# Nanobody variants against the ribosomal silencing factor RsfS

Target, RsfS from Bacillota: MSERPLSEDKDSRELATEIAGVLVEGKAKDVTVLDVKGITLISDYFVIASGRSSTQVKALARRVLENIDTSRKVHVEGEDLGVWVLLDYGDVIVHVFRDTERAFYGLERLWGDAEKIEVRQPETN

Starting binder, a nanobody (VHH): QLQLVESGGGLVQAGGSMRLSCAASRNIRYSIVGWHRQAPGKQRELVAKIYLDSTDYADSVKGRFTISRDNTKNTVYLQMNSLKVEDTAVYYCAAFSTDDGRDYWGQGTQVTVSS

A model of the two together, with the target as the first chain:
């Protein structure tokens, strides 16, 4: 029986909150953290954010990868195009969408029953 | 680059059941996959969608249709129960790929519900 965590760096809630902070500091739009424990078996938390352009989406994803220190293997999809970049940290899955991408709105509705964890957002210009 | 092939359509009596399959040519683990339908003279409408293991349904099919996926087979299913004549349509599988930011569509499969 495996009771050992794969990493002792931080728990999944702390990881999700830290990633959200990096995205807010990177000027991502609409940064949202969803607690999906008990809703899906795939992950504990989703972190969802938007960028205004494909260039910003790629920059936001790289910012997370560079500033999040973890021993976990990270699976990355979509980085080349910057339309929808996915970072799978295991217990936390990060979604960074280009602002005009309709799929972003569809994702939040899929987990409309999930508890949103408060993330401080800067006021918009 | 992603190919989707629907199967399982056909003729069924009202009140009956039918299962549609959508086979993908490659891994769709991180794709949003949906079933859409288009009845003659109507606009295409989303029927059900799945992302990871979360699902959403149009109100007209909620409680009667179930979408599911088998990632080991790269296949998404639509189980349709308690079929009504108004469910008659061409059903399309569609997937949005995170890798290239594009929607991919299958060729469609006809479902005909007779009274």
């Amino acid at each position: 029986m495996s009771e050992r965590p794969l990493s002792e760096d931080k728990d999944s809630r702390e990881l999700a909150t830290e990633i959200a902070g990096v995205l807010v500091e990177g000027k991502a739009k609409d940064v949202t953290v969803l607690d999906v424990k008990g809703i899906t078996l795939i992950s504990d938390y989703f972190v969802i954010a938007s960028g205004r352009s494909s260039t910003q989406v790629k920059a936001l994803a790289r910012r997370v990868l560079e500033n999040i220190d973890t021993s976990r293997k990270v699976h990355v999809e979509g980085e080349d195009l910057g339309v929808w970049v996915l970072l799978d940290y295991g217990d936390v899955i990060v979604h960074v969408f280009r602002d005009t991408e309709r799929a972003f709105y569809g994702l939040e509705r899929l987990w409309g029953d999930a508890e949103k964890i408060e993330v401080r957002q800067p006021e918009t210009n | 680059q992603l190919q989707l092939v629907e199967s399982g359509g056909g003729l069924v009596q009202a009140g009956g059941s039918m299962r549609l399959s959508c086979a993908a040519s490659r891994n769709i683990r991180y794709s949003i996959v949906g079933w859409h339908r288009q009845a003659p003279g109507k606009q295409r409408e989303l029927v059900a969608k799945i992302y990871l293991d979360s699902t959403d349904y149009a109100d007209s099919v909620k409680g009667r249709f179930t979408i599911s996926r088998d990632n080991t087979k790269n296949t998404v299913y639509l189980q349709m129960n308690s079929l009504k004549v108004e469910d008659t349509a061409v059903y399309y599988c569609a997937a949005f790929s995170t890798d290239d930011g594009r929607d991919y569509w299958g060729q469609g499969t006809q479902v005909t519900v007779s009274s």

The site on RsfS includes a strand surface where Trp84 and Leu86 lie near acidic Glu77 and Asp88, a helical patch bearing Tyr105, Leu107, Leu110 and Trp111, and a loop around Thr40 and Ile42. The nanobody meets it with its binding loops, CDR1, CDR2 and CDR3. Numbering is sequential along each chain and follows no antibody scheme.

All structures and binding effects here are computed, not measured. Each variant is made from the baseline, the best design so far, and its substitutions are kept only if it ranks higher.

## CDR1, CDR3 and the acidic strand surface

Q: Does changing tyrosine 30 to isoleucine and aspartate 99 to arginine make a better or a worse binder?

A: A worse binder, by prediction. In CDR1, Tyr30 rests against target His75, Glu77 and Leu86 and hydrogen-bonds to Asp88, while CDR3's Asp99 sits near the like-charged target Glu77. Losing the tyrosine may outweigh any relief of that repulsion, but the variant cannot be placed reliably.

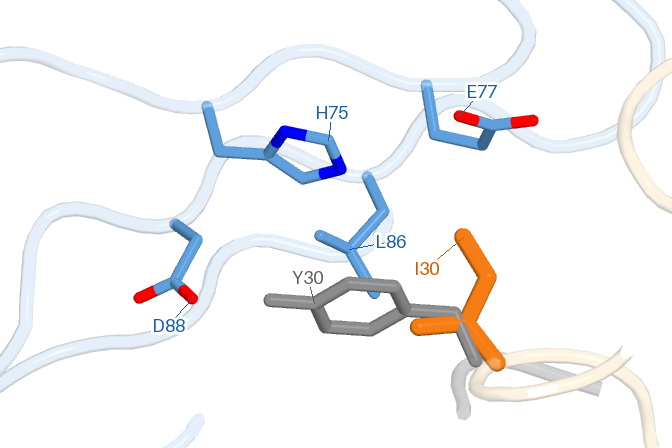
Tyrosine 30 to isoleucine near target His75, Glu77, Leu86 and Asp88, with the old side chain gray, the new one orange and target residues blue. Throughout, dashed lines are the polar contacts of just the one model drawn; only those that persist from model to model count as bonds in the text.

Q: Is binding preserved, improved or reduced after changing threonine 98 to arginine and aspartate 99 to asparagine?

A: Improved, in the model, and this becomes the baseline. CDR3's Thr98 hydrogen-bonds to target Glu77 and touches Trp84; Arg98 forms a salt bridge with Glu77 and also reaches Leu86. Binder Asn99 removes a repelling charge and bonds to the backbone of target Gly78. Both plausibly suit this acidic surface.

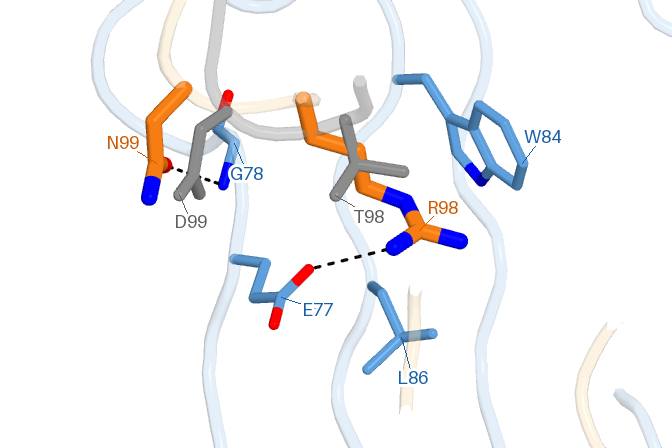
Threonine 98 to arginine and aspartate 99 to asparagine near target Glu77, Gly78, Trp84 and Leu86.

Q: Suppose we change aspartate 56 to arginine and arginine 98 to glutamate. Is that an upgrade?

A: No, a large predicted downgrade, with no dependable pose. CDR2's Asp56 forms a salt bridge with target Arg109, as binder Arg98 does with target Glu77. Reversing both charges probably turns attraction into repulsion.

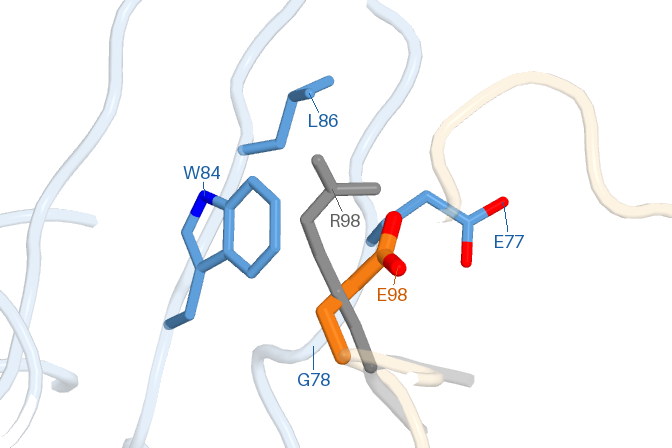
Arginine 98 to glutamate beside target Glu77, Trp84 and Leu86.

## CDR2, the helical patch and the Thr40 loop

Q: How do tyrosine 51 to leucine and serine 54 to lysine rate together?

A: Beneficial, the prediction suggests, and both enter the baseline. Binder Tyr51 contacts target Trp84, His95, Leu107 and Trp111, whereas Leu51 keeps only Trp84. Binder Lys54 lies against target Trp111, as the serine does. Binder Ile32 gains contact with target Tyr105, but other contacts disappear, so the structure offers no clear explanation.

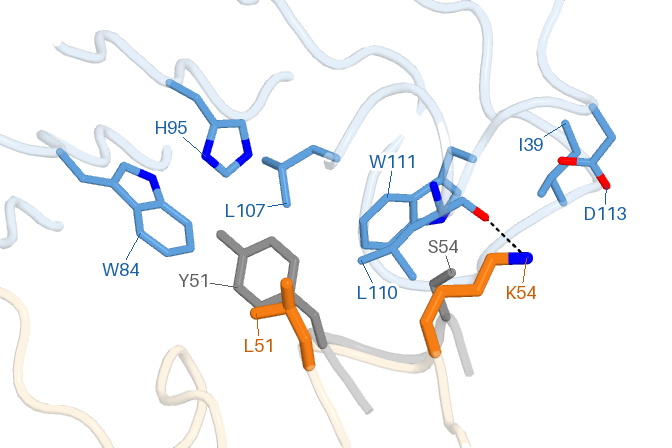
Tyrosine 51 to leucine and serine 54 to lysine among target Trp84, His95, Leu107 and Trp111.

Q: Is the aspartate 53 to valine variant an upgrade or a downgrade?

A: A steep downgrade, as computed. Binder Val53 still touches target Thr40 and Ile42 but loses the aspartate's hydrogen bond to Thr40, and neighboring contacts shift. Valine branches close to the backbone and may fit this loop's shape poorly.

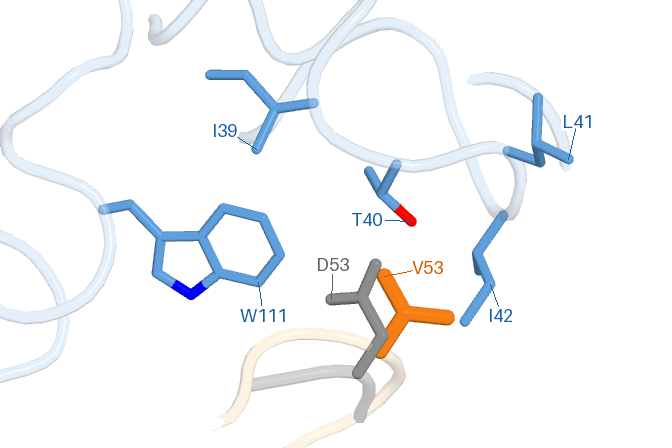
Aspartate 53 to valine beside target Thr40 and Ile42.

## CDR3 over the strands

Q: Does arginine 98 to tryptophan make the nanobody bind better?

A: Yes, predicted binding goes up, giving a new baseline. Binder Trp98 covers target Glu77, Trp84 and Leu86 as arginine does, without the salt bridge, which suggests that a broad ring serves better here than a charge. Elsewhere, binder Leu51 moves from target Trp84 to Leu107 and Leu110, and binder Lys54 gains a salt bridge with target Asp113.

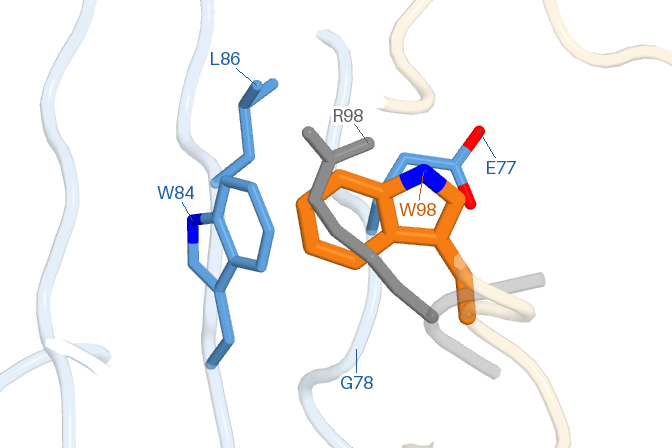
Arginine 98 to tryptophan over target Glu77, Trp84 and Leu86.

## CDR2 and the rim of the site

Q: Do aspartate 53 to tryptophan and aspartate 56 to serine give a better or a worse binder?

A: A far worse one is predicted. Binder Asp53 hydrogen-bonds to target Thr40 and the Leu41 backbone, while binder Asp56 now only grazes target Leu110. Tryptophan may crowd the target loop, though the variant's placement is too uncertain to tell.

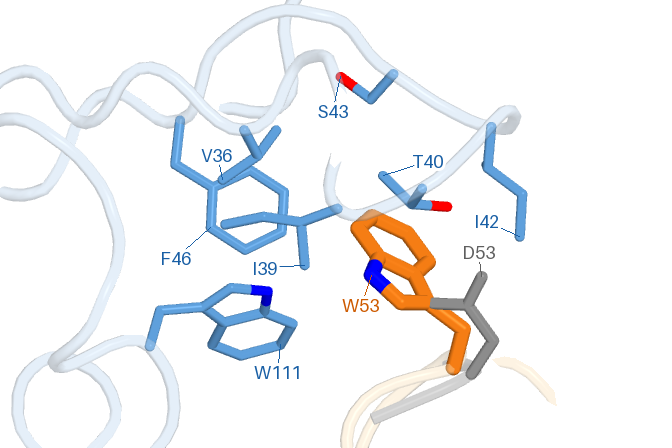
Aspartate 53 to tryptophan near target Ile39, Thr40, Ile42 and Phe46.

Q: Is binding preserved, improved or reduced following leucine 51 to tryptophan and aspartate 103 to tyrosine?

A: Greatly reduced, in the model, and the new contacts are unclear. Binder Leu51 nestles against target Leu107 and Leu110, and CDR3's Asp103 hydrogen-bonds to target Tyr105. Excess bulk at the first position or a lost bond at the second could be responsible.

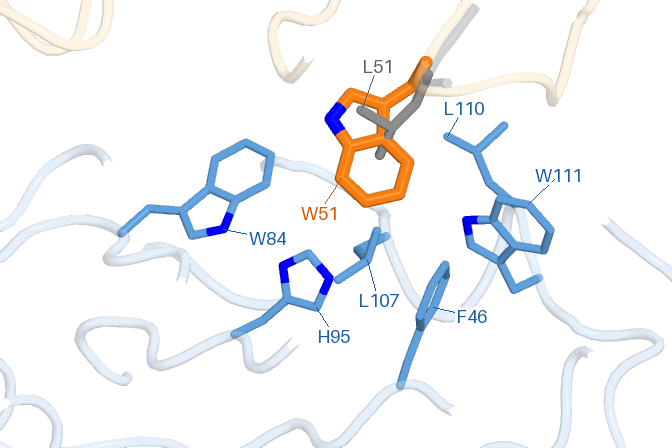
Leucine 51 to tryptophan among target Trp84, Leu107, Leu110 and Trp111.

Q: Would changing aspartate 53 to threonine and aspartate 56 to tyrosine be an upgrade?

A: No, a major downgrade is expected. The substitutions replace an aspartate bonded to target Thr40 and Leu41 and another that skims Leu110. Threonine branches like valine and may share its difficulty, but without a trustworthy pose the cause stays open.

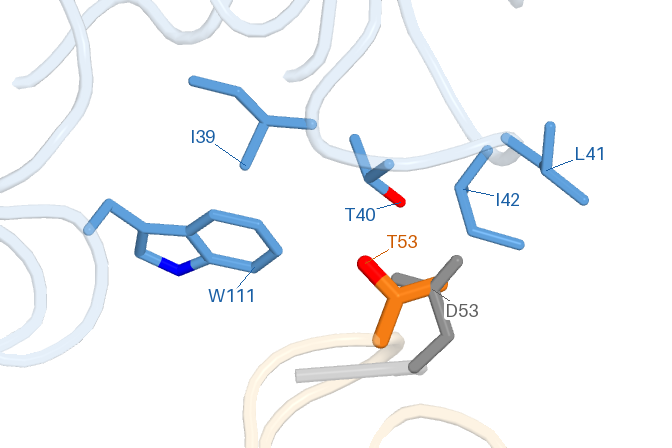
Aspartate 53 to threonine, laid onto the baseline's pose, near target Thr40, Leu41 and Ile42.

Q: How do leucine 51 to glutamate and aspartate 53 to arginine rate?

A: Very harmful, by prediction, with no settled binding arrangement. Glutamate would bring a charge to nonpolar target Leu107 and Leu110, and arginine would put a long side chain where aspartate bonds to target Thr40. Either could be costly.

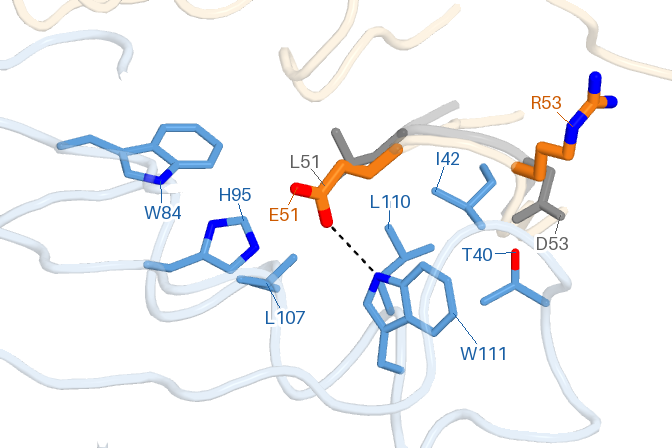
Leucine 51 to glutamate and aspartate 53 to arginine near target Thr40, Ile42, Leu107 and Leu110.

## CDR3 around Trp84 and Tyr105 of the target

Q: Is the variant with tryptophan 98 to threonine and aspartate 103 to leucine an upgrade or a downgrade?

A: A large computed downgrade, and its pose is uncertain. Threonine is probably too small to span target Glu77, Trp84 and Leu86, and leucine's side chain cannot reproduce the aspartate's hydrogen bond to target Tyr105.

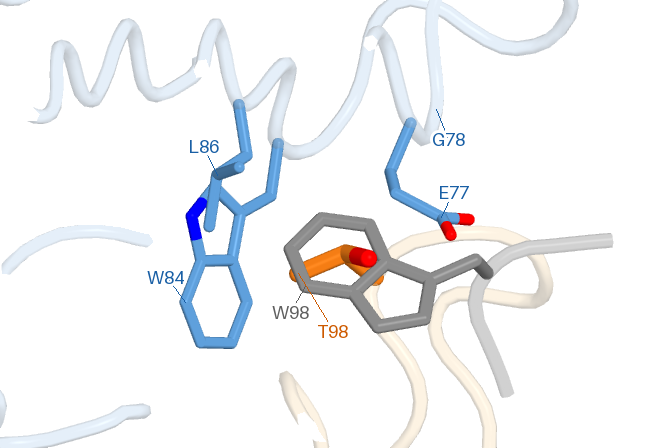
Tryptophan 98 to threonine over target Glu77, Trp84 and Leu86.

Q: Does arginine 102 to proline improve binding?

A: No, it is predicted to bind far worse. Binder Arg102 only brushes target Tyr105, and Pro102 makes similarly faint contact with Val83 and Tyr105. However, neighboring binder Asp103 loses its hold on Tyr105, suggesting that rigid proline reshapes CDR3.

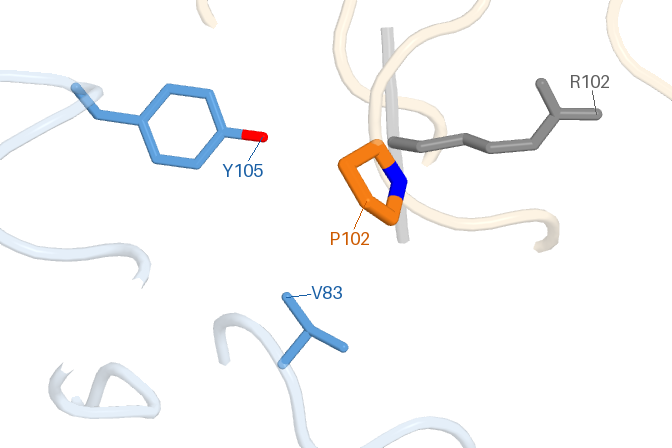
Arginine 102 to proline beside target Val83 and Tyr105.

## CDR2 and CDR3 across the site

Q: Do aspartate 53 to glycine and tryptophan 98 to threonine make a better or a worse binder?

A: A much worse binder, as modelled. Binder Gly53 gives up the hydrogen bonds to target Thr40 and Leu41. Binder Thr98 keeps target Trp84 but not Glu77 or Leu86, and binder Asp103 again leaves target Tyr105. This variant alone cannot divide the cost between the substitutions.

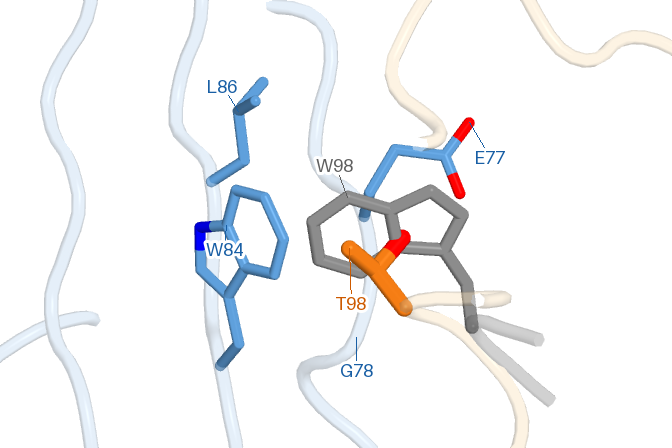
Tryptophan 98 to threonine near target Glu77, Gly78, Trp84 and Leu86.

Q: Is binding preserved, improved or reduced with aspartate 53 to glycine and aspartate 100 to leucine?

A: Improved, by prediction, and this becomes the baseline. Binder Gly53 makes no lasting contact, but the backbone of binder Leu52 now bonds to target Thr40, and binder Trp98 extends to target Gly78. Binder Leu100, like the aspartate, hardly reaches target Leu81. Glycine's flexibility or the removal of negative charges near an acidic target may help. The result also points to position 98 as the likelier problem in the previous variant.

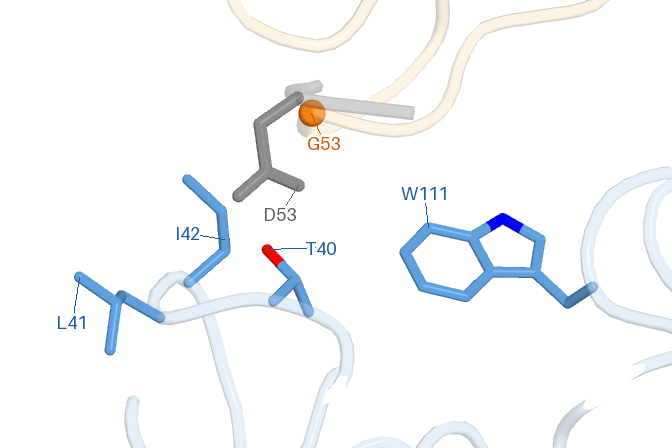
Aspartate 53 to glycine beside target Thr40, Leu41 and Ile42.

Q: Suppose we change tryptophan 98 to asparagine. Is that an upgrade?

A: No, a severe predicted downgrade. Binder Asn98 touches target Glu77 and Trp84 and bonds to the Trp84 backbone, but no longer covers Gly78 or Leu86. Binder Asn99 gains hydrogen bonds too, while binder Asp103 loses target Tyr105. The added polar bonds apparently cannot replace the ring's broad contact.

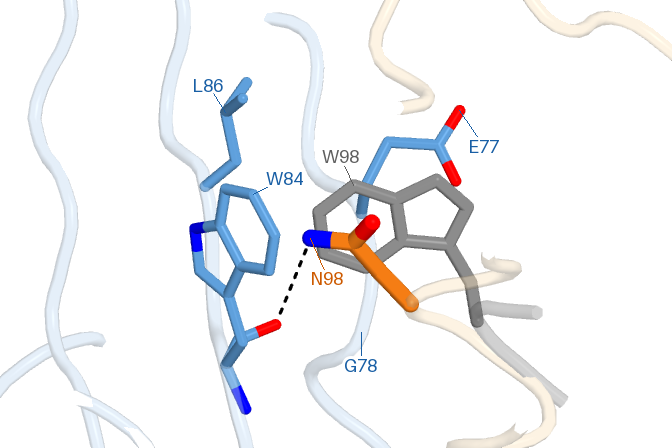
Tryptophan 98 to asparagine over target Glu77, Gly78, Trp84 and Leu86.

Q: How do phenylalanine 96 to tryptophan and asparagine 99 to serine rate?

A: Strongly harmful, the model suggests. Binder Trp96 keeps phenylalanine's contacts with target Trp84 and Tyr105 and adds Val83, while either residue at 99 only skims target Leu81. Binder Asp103 parts from target Tyr105, perhaps because the larger ring displaces the loop.

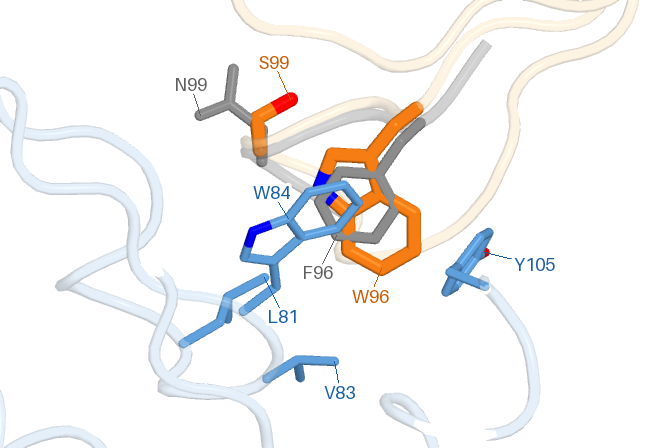
Phenylalanine 96 to tryptophan and asparagine 99 to serine near target Leu81, Val83, Trp84 and Tyr105.

Q: Is the leucine 52 to threonine variant an upgrade or a downgrade?

A: A large downgrade in predicted binding. Binder Leu52 fits against target Ile42, Phe46 and Ile93, with its backbone bonded to Thr40. Thr52 retains only Ile42 and is probably too short and polar for this hydrophobic patch.

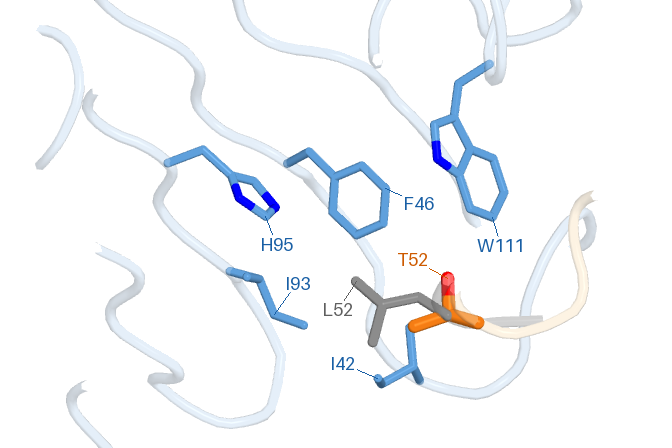
Leucine 52 to threonine among target Ile42, Phe46 and Ile93.

## The whole interface

The best design is the baseline reached with aspartate 53 to glycine and aspartate 100 to leucine. It differs from the start at Leu51, Gly53, Lys54, Trp98, Asn99 and Leu100, and is predicted to bind far better, with a confidently modelled interface.

Its sequence: QLQLVESGGGLVQAGGSMRLSCAASRNIRYSIVGWHRQAPGKQRELVAKILLGKTDYADSVKGRFTISRDNTKNTVYLQMNSLKVEDTAVYYCAAFSWNLGRDYWGQGTQVTVSS

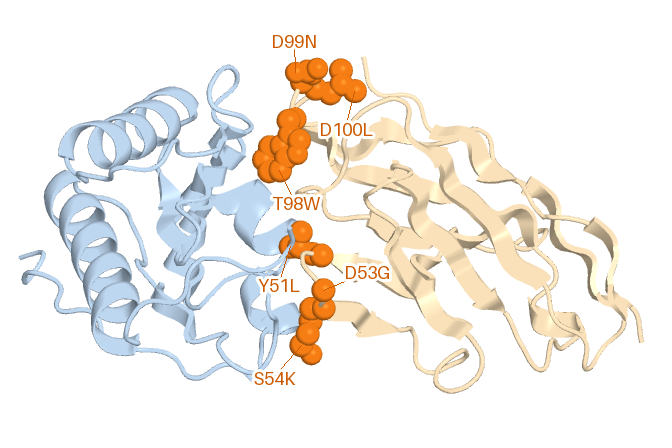
The final complex, with RsfS pale blue, the nanobody pale orange and side chains that differ from the start as orange spheres.

The predictions favor broad nonpolar contact supported by a few polar bonds. Single substitutions give the clearest evidence: a large aromatic at binder position 98, covering target Glu77, Gly78, Trp84 and Leu86, and leucine at 52, reaching target Ile42, Phe46 and Ile93.

Around these, binder Ile32 and Phe96 meet target Trp84 and Tyr105, and binder Leu51 meets target Leu107 and Leu110. Binder Tyr30, Lys54 and Asp103 supply polar links to target Asp88, Asp113 and Tyr105, respectively. The Tyr105 link disappears in several much weaker predicted binders, although no variant changes Asp103 alone.

At binder position 53, the predictions accept glycine or aspartate and disfavor every variant with a branched or bulky residue. They also argue against small or acidic residues at 98, threonine at 52 and proline at 102. With less certainty, because these substitutions come in pairs, they discourage tryptophan or glutamate at 51, tryptophan at 96 and the loss of Tyr30.